The starting design was an antibody Fv, one heavy-chain and one light-chain variable domain, modelled against a helix-turn-helix protein from Saccharopolyspora spinosa, a fold best known from DNA-binding proteins. Residues are numbered sequentially along each chain.

Target sequence: MPSDAQPTKMAGMEILGVKPRDVVEFVTLMRRLKQESQLTYRQLEERAAARGEILARSTLADVLGGKRLPRPELLTAFVHACGRGSEATAWLDALDVIARREALEHGLGKADSTG

Starting design: VH: EVQLQQSGAELVKPGASVKLSCTASGFTFTDSSMHWVKQRPEQGLEWIGRIKTYDGNTKYDPKFQGKATITADTSSNTAYLQLSSLTSEDTAVYYCARNLGFDYWGQGTTLTVSS VL: DIVLTQSQKFMSTSVGDRVSVTCKASQNVEDFLAWYQQKPGQSPKALIYSARFRFSGVPDRFTGSGSGTDFTLTISNVQSEDLAEYFCQQDNKFPYTFGGGTKLEIK

A model of the two together, with the target as the first chain:
Amino acid sequence: MPSDAQPTKMAGMEILGVKPRDVVEFVTLMRRLKQESQLTYRQLEERAAARGEILARSTLADVLGGKRLPRPELLTAFVHACGRGSEATAWLDALDVIARREALEHGLGKADSTG
Amino acid sequence: EVQLQQSGAELVKPGASVKLSCTASGFTFTDSSMHWVKQRPEQGLEWIGRIKTYDGNTKYDPKFQGKATITADTSSNTAYLQLSSLTSEDTAVYYCARNLGFDYWGQGTTLTVSS
Amino acid sequence: DIVLTQSQKFMSTSVGDRVSVTCKASQNVEDFLAWYQQKPGQSPKALIYSARFRFSGVPDRFTGSGSGTDFTLTISNVQSEDLAEYFCQQDNKFPYTFGGGTKLEIK
Repeated sequence: MPSDAQPTKMAGMEILGVKPRDVVEFVTLMRRLKQESQLTYRQLEERAAARGEILARSTLADVLGGKRLPRPELLTAFVHACGRGSEATAWLDALDVIARREALEHGLGKADSTG
Repeated sequence: EVQLQQSGAELVKPGASVKLSCTASGFTFTDSSMHWVKQRPEQGLEWIGRIKTYDGNTKYDPKFQGKATITADTSSNTAYLQLSSLTSEDTAVYYCARNLGFDYWGQGTTLTVSS
Repeated sequence: DIVLTQSQKFMSTSVGDRVSVTCKASQNVEDFLAWYQQKPGQSPKALIYSARFRFSGVPDRFTGSGSGTDFTLTISNVQSEDLAEYFCQQDNKFPYTFGGGTKLEIK
């Protein structure tokens, strides 16, 4: 099996059986992961702390309710706390793809309107 | 690729017990939950319960408390459904499915309880 | 237990048509509602999660909508391979429950 970088794998990365295309889909997948974990915000914070990670309950609640992307550190702590740590890289890769797409759309839109 | 391979069809007598198996490949088994679903033509699909493979925690539909026991063996990546005190009402196809959202299903195991 | 009611057990349609399968929950399930397709002789296959998002590989002609208690799976441009039974399922509260199913027949 090749060990080289596989750009197509990053672009096609699946999270919970889907390839999220935007912020709303990504956050929806986070809410599904929390639902599957059957853990409260307090329990998730405690599990993260046991690993030396910070997963503030209010910050997580804002992310899950606010339809915006988490910071990578929060996402990592969240996925670990939910018991899906082996999937953390896939979650981070999907986050990066969506964040880059969002940045390009804002930059392209602004450039077009001003130029 | 994700696969869930279920054990073969069973023909058993009333009063006996049976243990059905579901062997996983293509993903990190200990980062999952494994669910069991019963299907009969007239009663449709019924969720039996699930096991969280990272800590062994189980949850059952109350209708199946005392009837069903769900276990997992992380060394063989296998989830089990044990059904006790079998009656004709237990005649069904039994599916295992991965994670909430049931993104992958096994092929099903037919159980026939007959005198 | 949250009861999911699919009021139509059978629906008949033709290739190219648009059909809607409904699912009504006895209690608010927010958007924790999924749709599954089961073709004759096969295991169920995931179509829609969280009321409206397609699983990977599901054709765009499958669209989910609704929230709370009223949900719809719409199949646009129906194809012969869409002959199947369709089930809704909620995972908002234990025990997780399924709708009774809707069998879609293609003329």

The binder sat across the target's helices and the loops between them. Heavy-chain D31 gripped R84 and S86, while heavy-chain N99 and L100 lay near E36. On the light chain, Y49, F53 and F55 formed a greasy patch over V18, V24, T28 and L29, and D31 paired with the target's R31. Everything below is computed, not measured: each effect comes from comparing how a structure prediction model scored the interfaces. Whether any of these designs truly binds is unknown.

### Trial 1

This trial combined heavy-chain D31E with light-chain Y49G/F53Y/F94D. Heavy-chain D31 hydrogen-bonded to S86 and, through its backbone, to R84. Light-chain Y49 covered V18, T28, L29 and R32, F53 lay on V24, E25 and T28, and F94 rested on Q38.

The four changes were predicted to render the binder far less sticky toward the target, so the parent sequence stayed as it was. The model placed none of the new side chains reliably. Losing the large Y49 ring probably hurt, but the trial cannot separate the four.

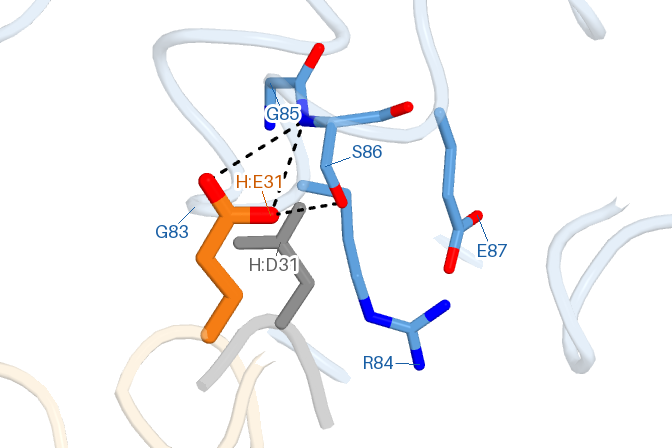
Heavy-chain D31E beside target residues G83, R84, G85, S86 and E87, with the old side chain in gray, the new one in orange and the target in blue. In every panel, a dashed line is a polar contact in that particular model; the discussion ignores those that don't recur across predictions.

### Trial 2

Here the light chain took Y49K/N92Y. Y49 was the same aromatic contact described above, and N92 made a backbone hydrogen bond to Q35.

The way I see it, this pair was a heavy loss for binding, as predicted, and neither change was kept. The new contacts could not be modelled with confidence. A likely reason is charge: K49 would put a positive group close to the target's R32.

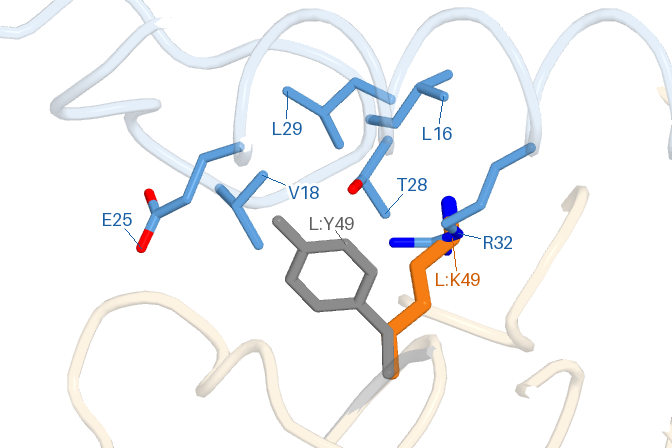
Light-chain Y49K, laid onto the earlier design's pose, near target residues L16, V18, E25, T28, L29 and R32.

### Trial 3

Heavy-chain D31A was paired with light-chain Y49G. Both positions held their original contacts, D31 on R84 and S86, Y49 on the V18 to R32 patch.

Predicted affinity after D31A/Y49G stood far below that of the parent sequence, which was retained. Again no trustworthy interface emerged. Alanine cannot make the side-chain hydrogen bonds that aspartate made to S86, which may be part of the loss, though Y49G shares the blame.

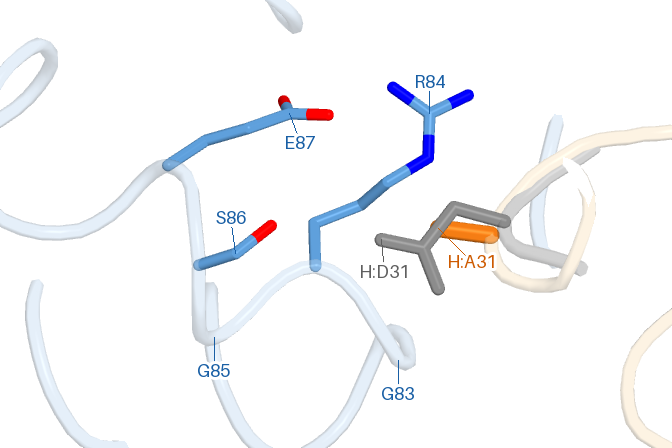
Heavy-chain D31A facing target residues G83, R84, G85, S86 and E87.

### Trial 4

The changes were heavy-chain K52H and light-chain D31E/F94L. K52 hydrogen-bonded to the backbone of S37, light-chain D31 formed a salt bridge with the target's R31, and F94 sat on Q38.

Together they were predicted to render the binder stickier toward the target, and all three were carried into the parent sequence. H52 now reached the backbone of E36 and rested on S37. E31 kept the salt bridge and L94 kept its place on Q38. Heavy-chain R50 gained a hydrogen bond to Q38, and light-chain Y49 one to E25. The likely reason is that each new side chain preserved the character of the old contact, while its neighbors added polar ones.

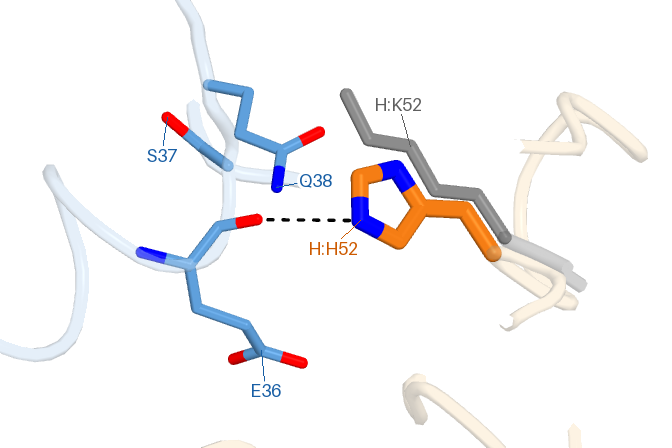
Heavy-chain K52H near target residues E36, S37 and Q38.

### Trial 5

Heavy-chain Y54R/G101P joined light-chain F55Y. Y54 lay on G83, G101 made only slight contact with R32, and F55 covered V18.

The way I see it, this was a predicted loss for binding, and a large one; the parent sequence stood. The whole pose shifted. R54 landed on M10, P101 pressed on R32, and Y55 still covered V18, but heavy-chain D31 lost its hold on R84. That lost anchor probably mattered, whichever change caused the shift.

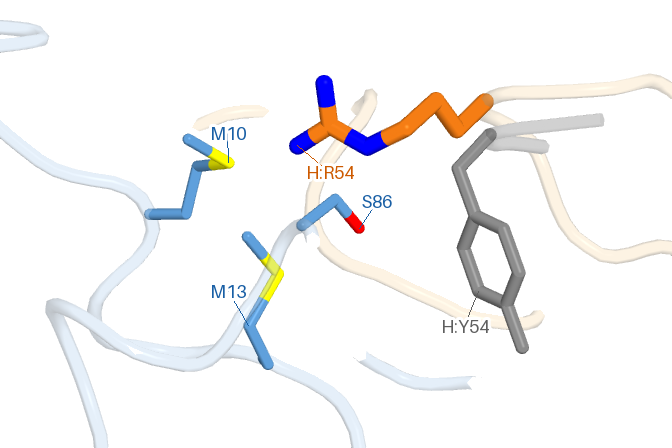
Heavy-chain Y54R near target residues M10, M13 and S86, with the old binder laid onto the new pose.

### Trial 6

Two heavy-chain changes were made, Y54F/D103P. Y54 packed against G83 and D103 against G17.

Predicted affinity after Y54F/D103P stood above that of the parent sequence, and both changes were adopted. F54 and P103 kept the same neighbors. Nearby, heavy-chain R98 formed a salt bridge with E87, though it also came close to the like-charged R84, and Y104 settled on G17. One plausible reason is that position 103 no longer carried a negative charge on a loop near the target's E14.

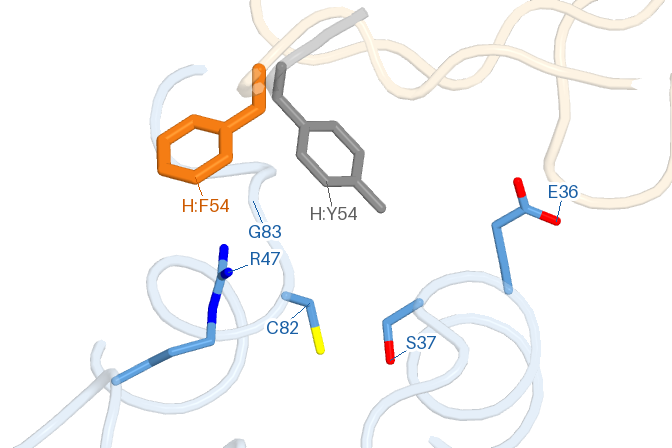
Heavy-chain Y54F near target residues E36, S37, R47, C82 and G83.

### Trial 7

The heavy chain took S33G/H35I. S33 hydrogen-bonded to E36 and lay against it; H35 only grazed E36.

The pair was predicted to render the binder far less sticky toward the target, and it was dropped. Neither new residue held a steady contact. L100 picked up L16 and R32, but P103 and Y104 came away from G17. Glycine has no side chain to replace serine's hydrogen bond to E36, a likely contributor.

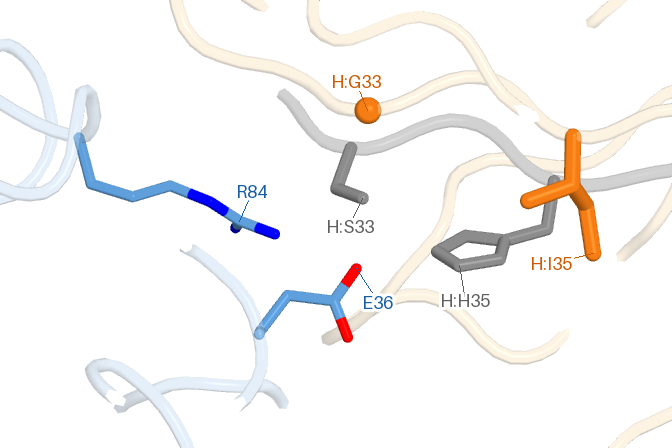
Heavy-chain S33G/H35I near target residues E36 and R84.

### Trial 8

Heavy-chain F27L was combined with light-chain D91M. F27 had no steady contact with the target, and D91 made only a faint one with Q35.

The way I see it, this was a severe loss for binding, at least as predicted, and the parent sequence was unchanged. The two positions touched no more and no less than before. Elsewhere, heavy-chain D31, S33 and R50 each lost a contact, to G85, E36 and Q38. Those contacts do not explain why such quiet positions cost so much.

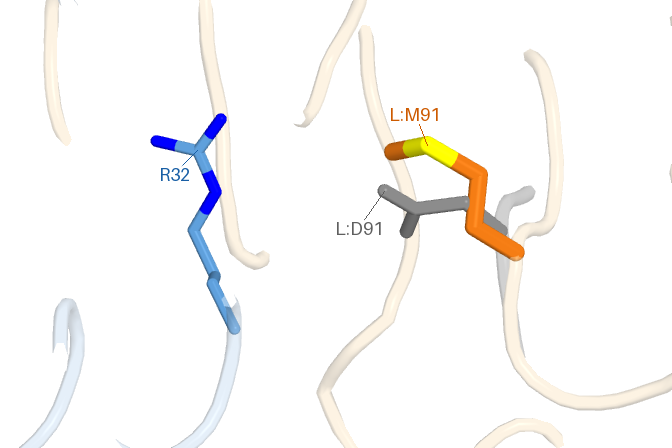
Light-chain D91M near target residue R32.

### Trial 9

This trial put heavy-chain F27Q/D31Y with light-chain L94F. D31 was the busiest residue here, touching G83, R84, G85 and S86. L94 lay on Q38, and F27 was idle.

Predicted affinity after these changes stood far below that of the parent sequence, so none was kept. The pose moved, Y31 held nothing steadily, and S33 let go of E36. F94 still sat on Q38. Tyrosine lacks aspartate's negative charge, which suited a site beside R84.

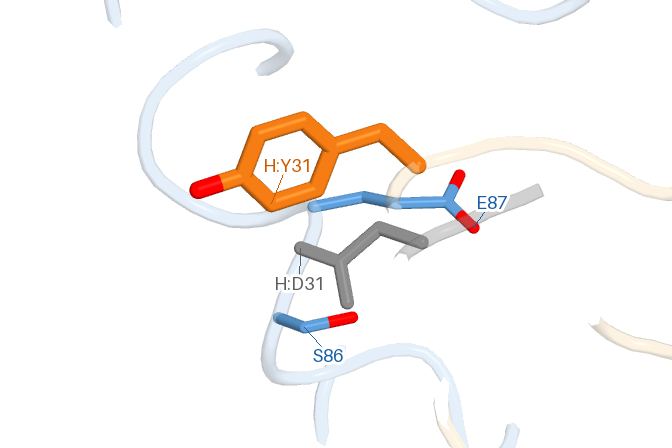
Heavy-chain D31Y near target residues S86 and E87, with the old binder laid onto the new pose.

### Trial 10

Three light-chain changes came together, E31G/S50K/L94F. E31 held the target's R31 by a salt bridge, S50 brushed T28 and R32, and L94 rested on Q38.

They were predicted to render the binder far less sticky toward the target, and the parent sequence carried on. The new interface was too uncertain to read. On charge alone, the trial removed an acid facing R31 and added a lysine near R32, both unfavorable.

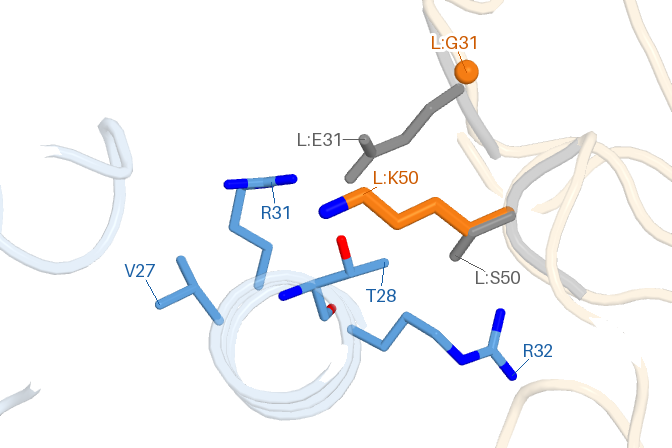
Light-chain E31G/S50K, laid onto the earlier design's pose, near target residues V27, T28, R31 and R32.

### Trial 11

Heavy-chain S32E/P103I joined light-chain Y96H. S32 was barely in reach of R84, P103 sat on G17, and Y96 hydrogen-bonded to Q38.

The way I see it, this was a predicted non-event for binding, and the parent sequence was kept. I103 still covered G17, while H96 lost its bond to Q38. Heavy-chain N99 and Y104 gained hydrogen bonds to the backbones of L16 and I15, but D31 lost its backbone bond to R84. Gains and losses may simply have offset each other.

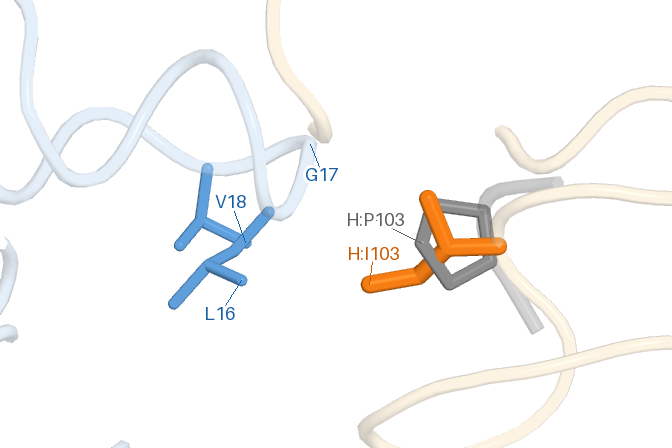
Heavy-chain P103I near target residues L16, G17 and V18.

### Trial 12

Heavy-chain H52K/L100F/P103D came with light-chain E31D. H52 bonded to the backbone of E36, L100 lay on E36 and made a backbone bond to R32, P103 covered G17, and E31 held R31.

Predicted affinity after this set stood far below that of the parent sequence, and nothing was carried forward. K52 returned to the S37 backbone, F100 spread over R32, Q35 and E36, and D31 kept its salt bridge. D103 barely met L16 and G17, a sign that a charged side chain may suit that spot poorly.

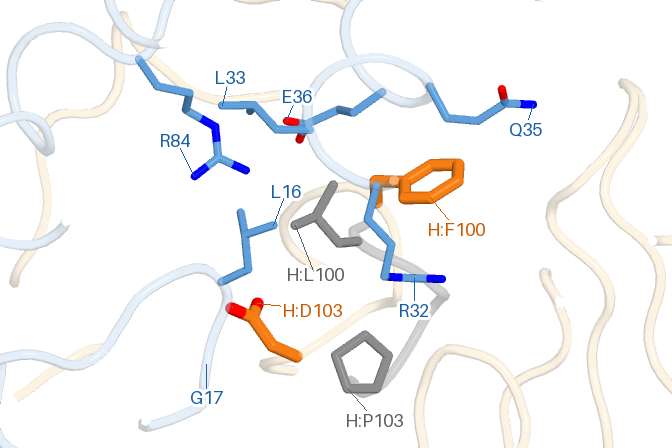
Heavy-chain L100F/P103D near target residues L16, G17, R32, L33, Q35, E36 and R84.

### Trial 13

The changes were heavy-chain F54Y/N99W/L100I and light-chain Y96K. F54 lay on G83, N99 and L100 on E36, and Y96 bonded to Q38.

This set was predicted to render the binder less sticky toward the target, and the parent sequence remained. W99 spread across L16, L33, E36 and R84, and K96 formed a salt bridge with E36. I100, however, hardly met R32, and P103 and Y104 left G17. The bulky tryptophan may have pushed its neighbors aside.

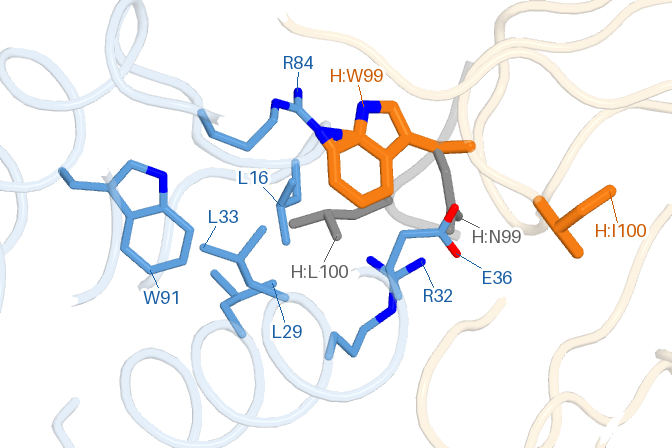
Heavy-chain N99W/L100I near target residues L16, L29, R32, L33, E36, R84 and W91.

### Trial 14

Heavy-chain F54Q/T58I/N99S was joined by light-chain D91G. F54 lay on G83, N99 on E36, T58 touched nothing steadily, and D91 only skimmed Q35.

The way I see it, this was a predicted gain for binding, and all four changes entered the parent sequence. Q54 stayed on G83. S99 hydrogen-bonded to E36 and, through its backbone, to R84, while heavy-chain D55 formed a salt bridge with R47. S33 no longer lay against E36. A small polar residue at 99 probably suited the charged E36 better than mere packing did.

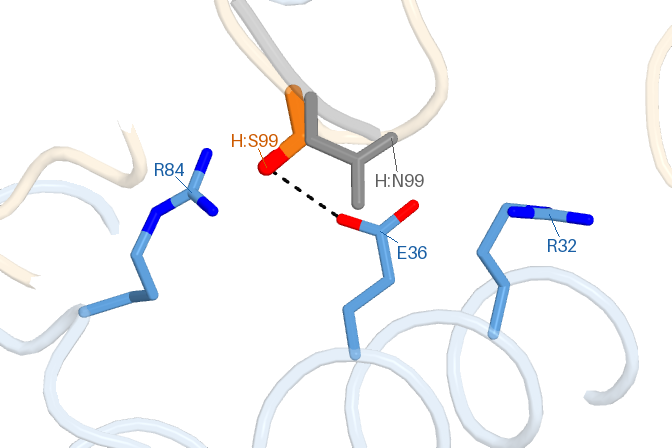
Heavy-chain N99S near target residues R32, E36 and R84.

### Trial 15

The light chain took E31Q/L33E. E31 held the target's R31 by a salt bridge; L33 had no steady contact.

Predicted affinity after E31Q/L33E stood far below that of the parent sequence, which was left alone. Q31 scarcely touched R31, E33 stayed out of contact, and heavy-chain R50 lost its bond to Q38. Glutamine is neutral, so the salt bridge could not survive, though L33E may also have done harm.

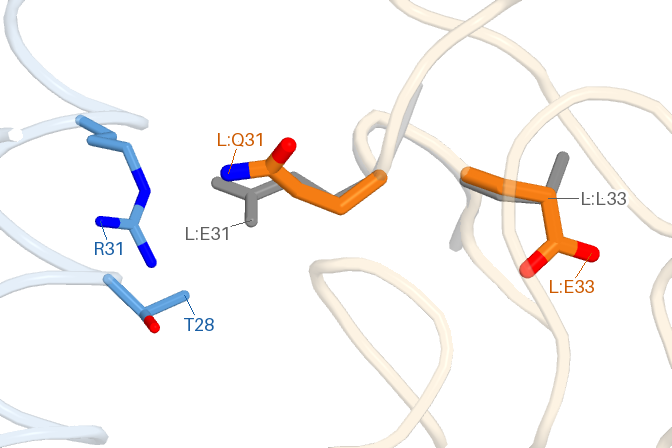
Light-chain E31Q/L33E near target residues T28 and R31.

### Trial 16

Three light-chain changes were made, Y49Q/F53N/N92Y. Y49 covered V18, E25 and L29 and bonded to E25, F53 lay on E25 and T28, and N92 bonded to Q35 through both side chain and backbone.

The set was predicted to render the binder less sticky toward the target, and it was not kept. Q49 shifted to R32, N53 made only faint contacts, and Y92 kept just the backbone bond. Swapping two aromatic rings for smaller polar groups probably thinned the greasy patch.

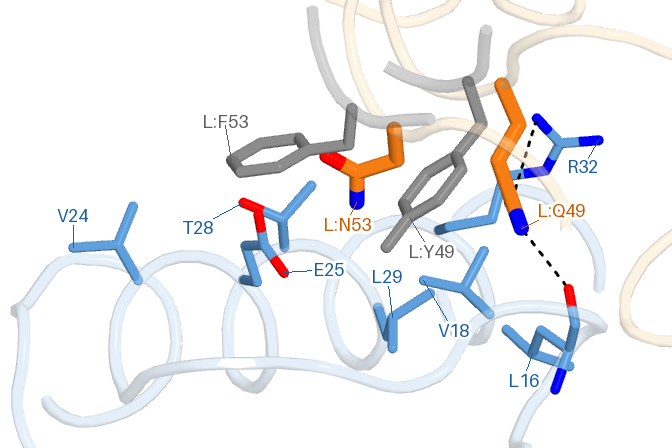
Light-chain Y49Q/F53N near target residues L16, V18, V24, E25, T28, L29 and R32.

### The final design

The best design overall was the parent sequence set in trial 14, predicted to bind far better than the starting design.

Final design: VH: EVQLQQSGAELVKPGASVKLSCTASGFTFTDSSMHWVKQRPEQGLEWIGRIHTQDGNIKYDPKFQGKATITADTSSNTAYLQLSSLTSEDTAVYYCARSLGFPYWGQGTTLTVSS VL: DIVLTQSQKFMSTSVGDRVSVTCKASQNVEEFLAWYQQKPGQSPKALIYSARFRFSGVPDRFTGSGSGTDFTLTISNVQSEDLAEYFCQQGNKLPYTFGGGTKLEIK

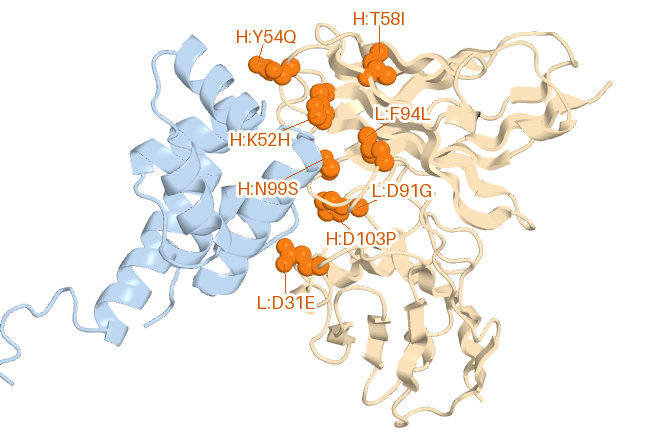
The whole final complex, with the target in pale blue, the binder in pale orange and the side chains that differ from the start as orange spheres.

### What this target wants from a binder

The predictions favor an acid at heavy-chain 31, specifically aspartate, against R84 and S86: glutamate, alanine and tyrosine all appeared in far weaker designs, though never alone. They favor glutamate at light-chain 31 facing the target's R31. Glycine and glutamine there coincided with large losses, and aspartate held the salt bridge but offered no evident advantage.

Light-chain 49 and 53 favor aromatic side chains over V18, E25, T28 and L29; glycine, lysine and glutamine at 49 all came with losses. Leucine served well at light-chain 94 on Q38.

Near E36, small polar residues look best at heavy-chain 33 and 99. Heavy-chain 103, beside G17, favors an uncharged residue: proline was carried forward and isoleucine cost nothing visible. Heavy-chain 54 is more forgiving, since phenylalanine and glutamine both kept G83 covered.

What to avoid, with the caution that most changes came in groups: added positive charge near R32, lost acids opposite arginines, and bulk at heavy-chain 99. Even positions with little contact, such as heavy-chain 27, deserve care, because changes there accompanied large predicted losses that the contacts do not explain.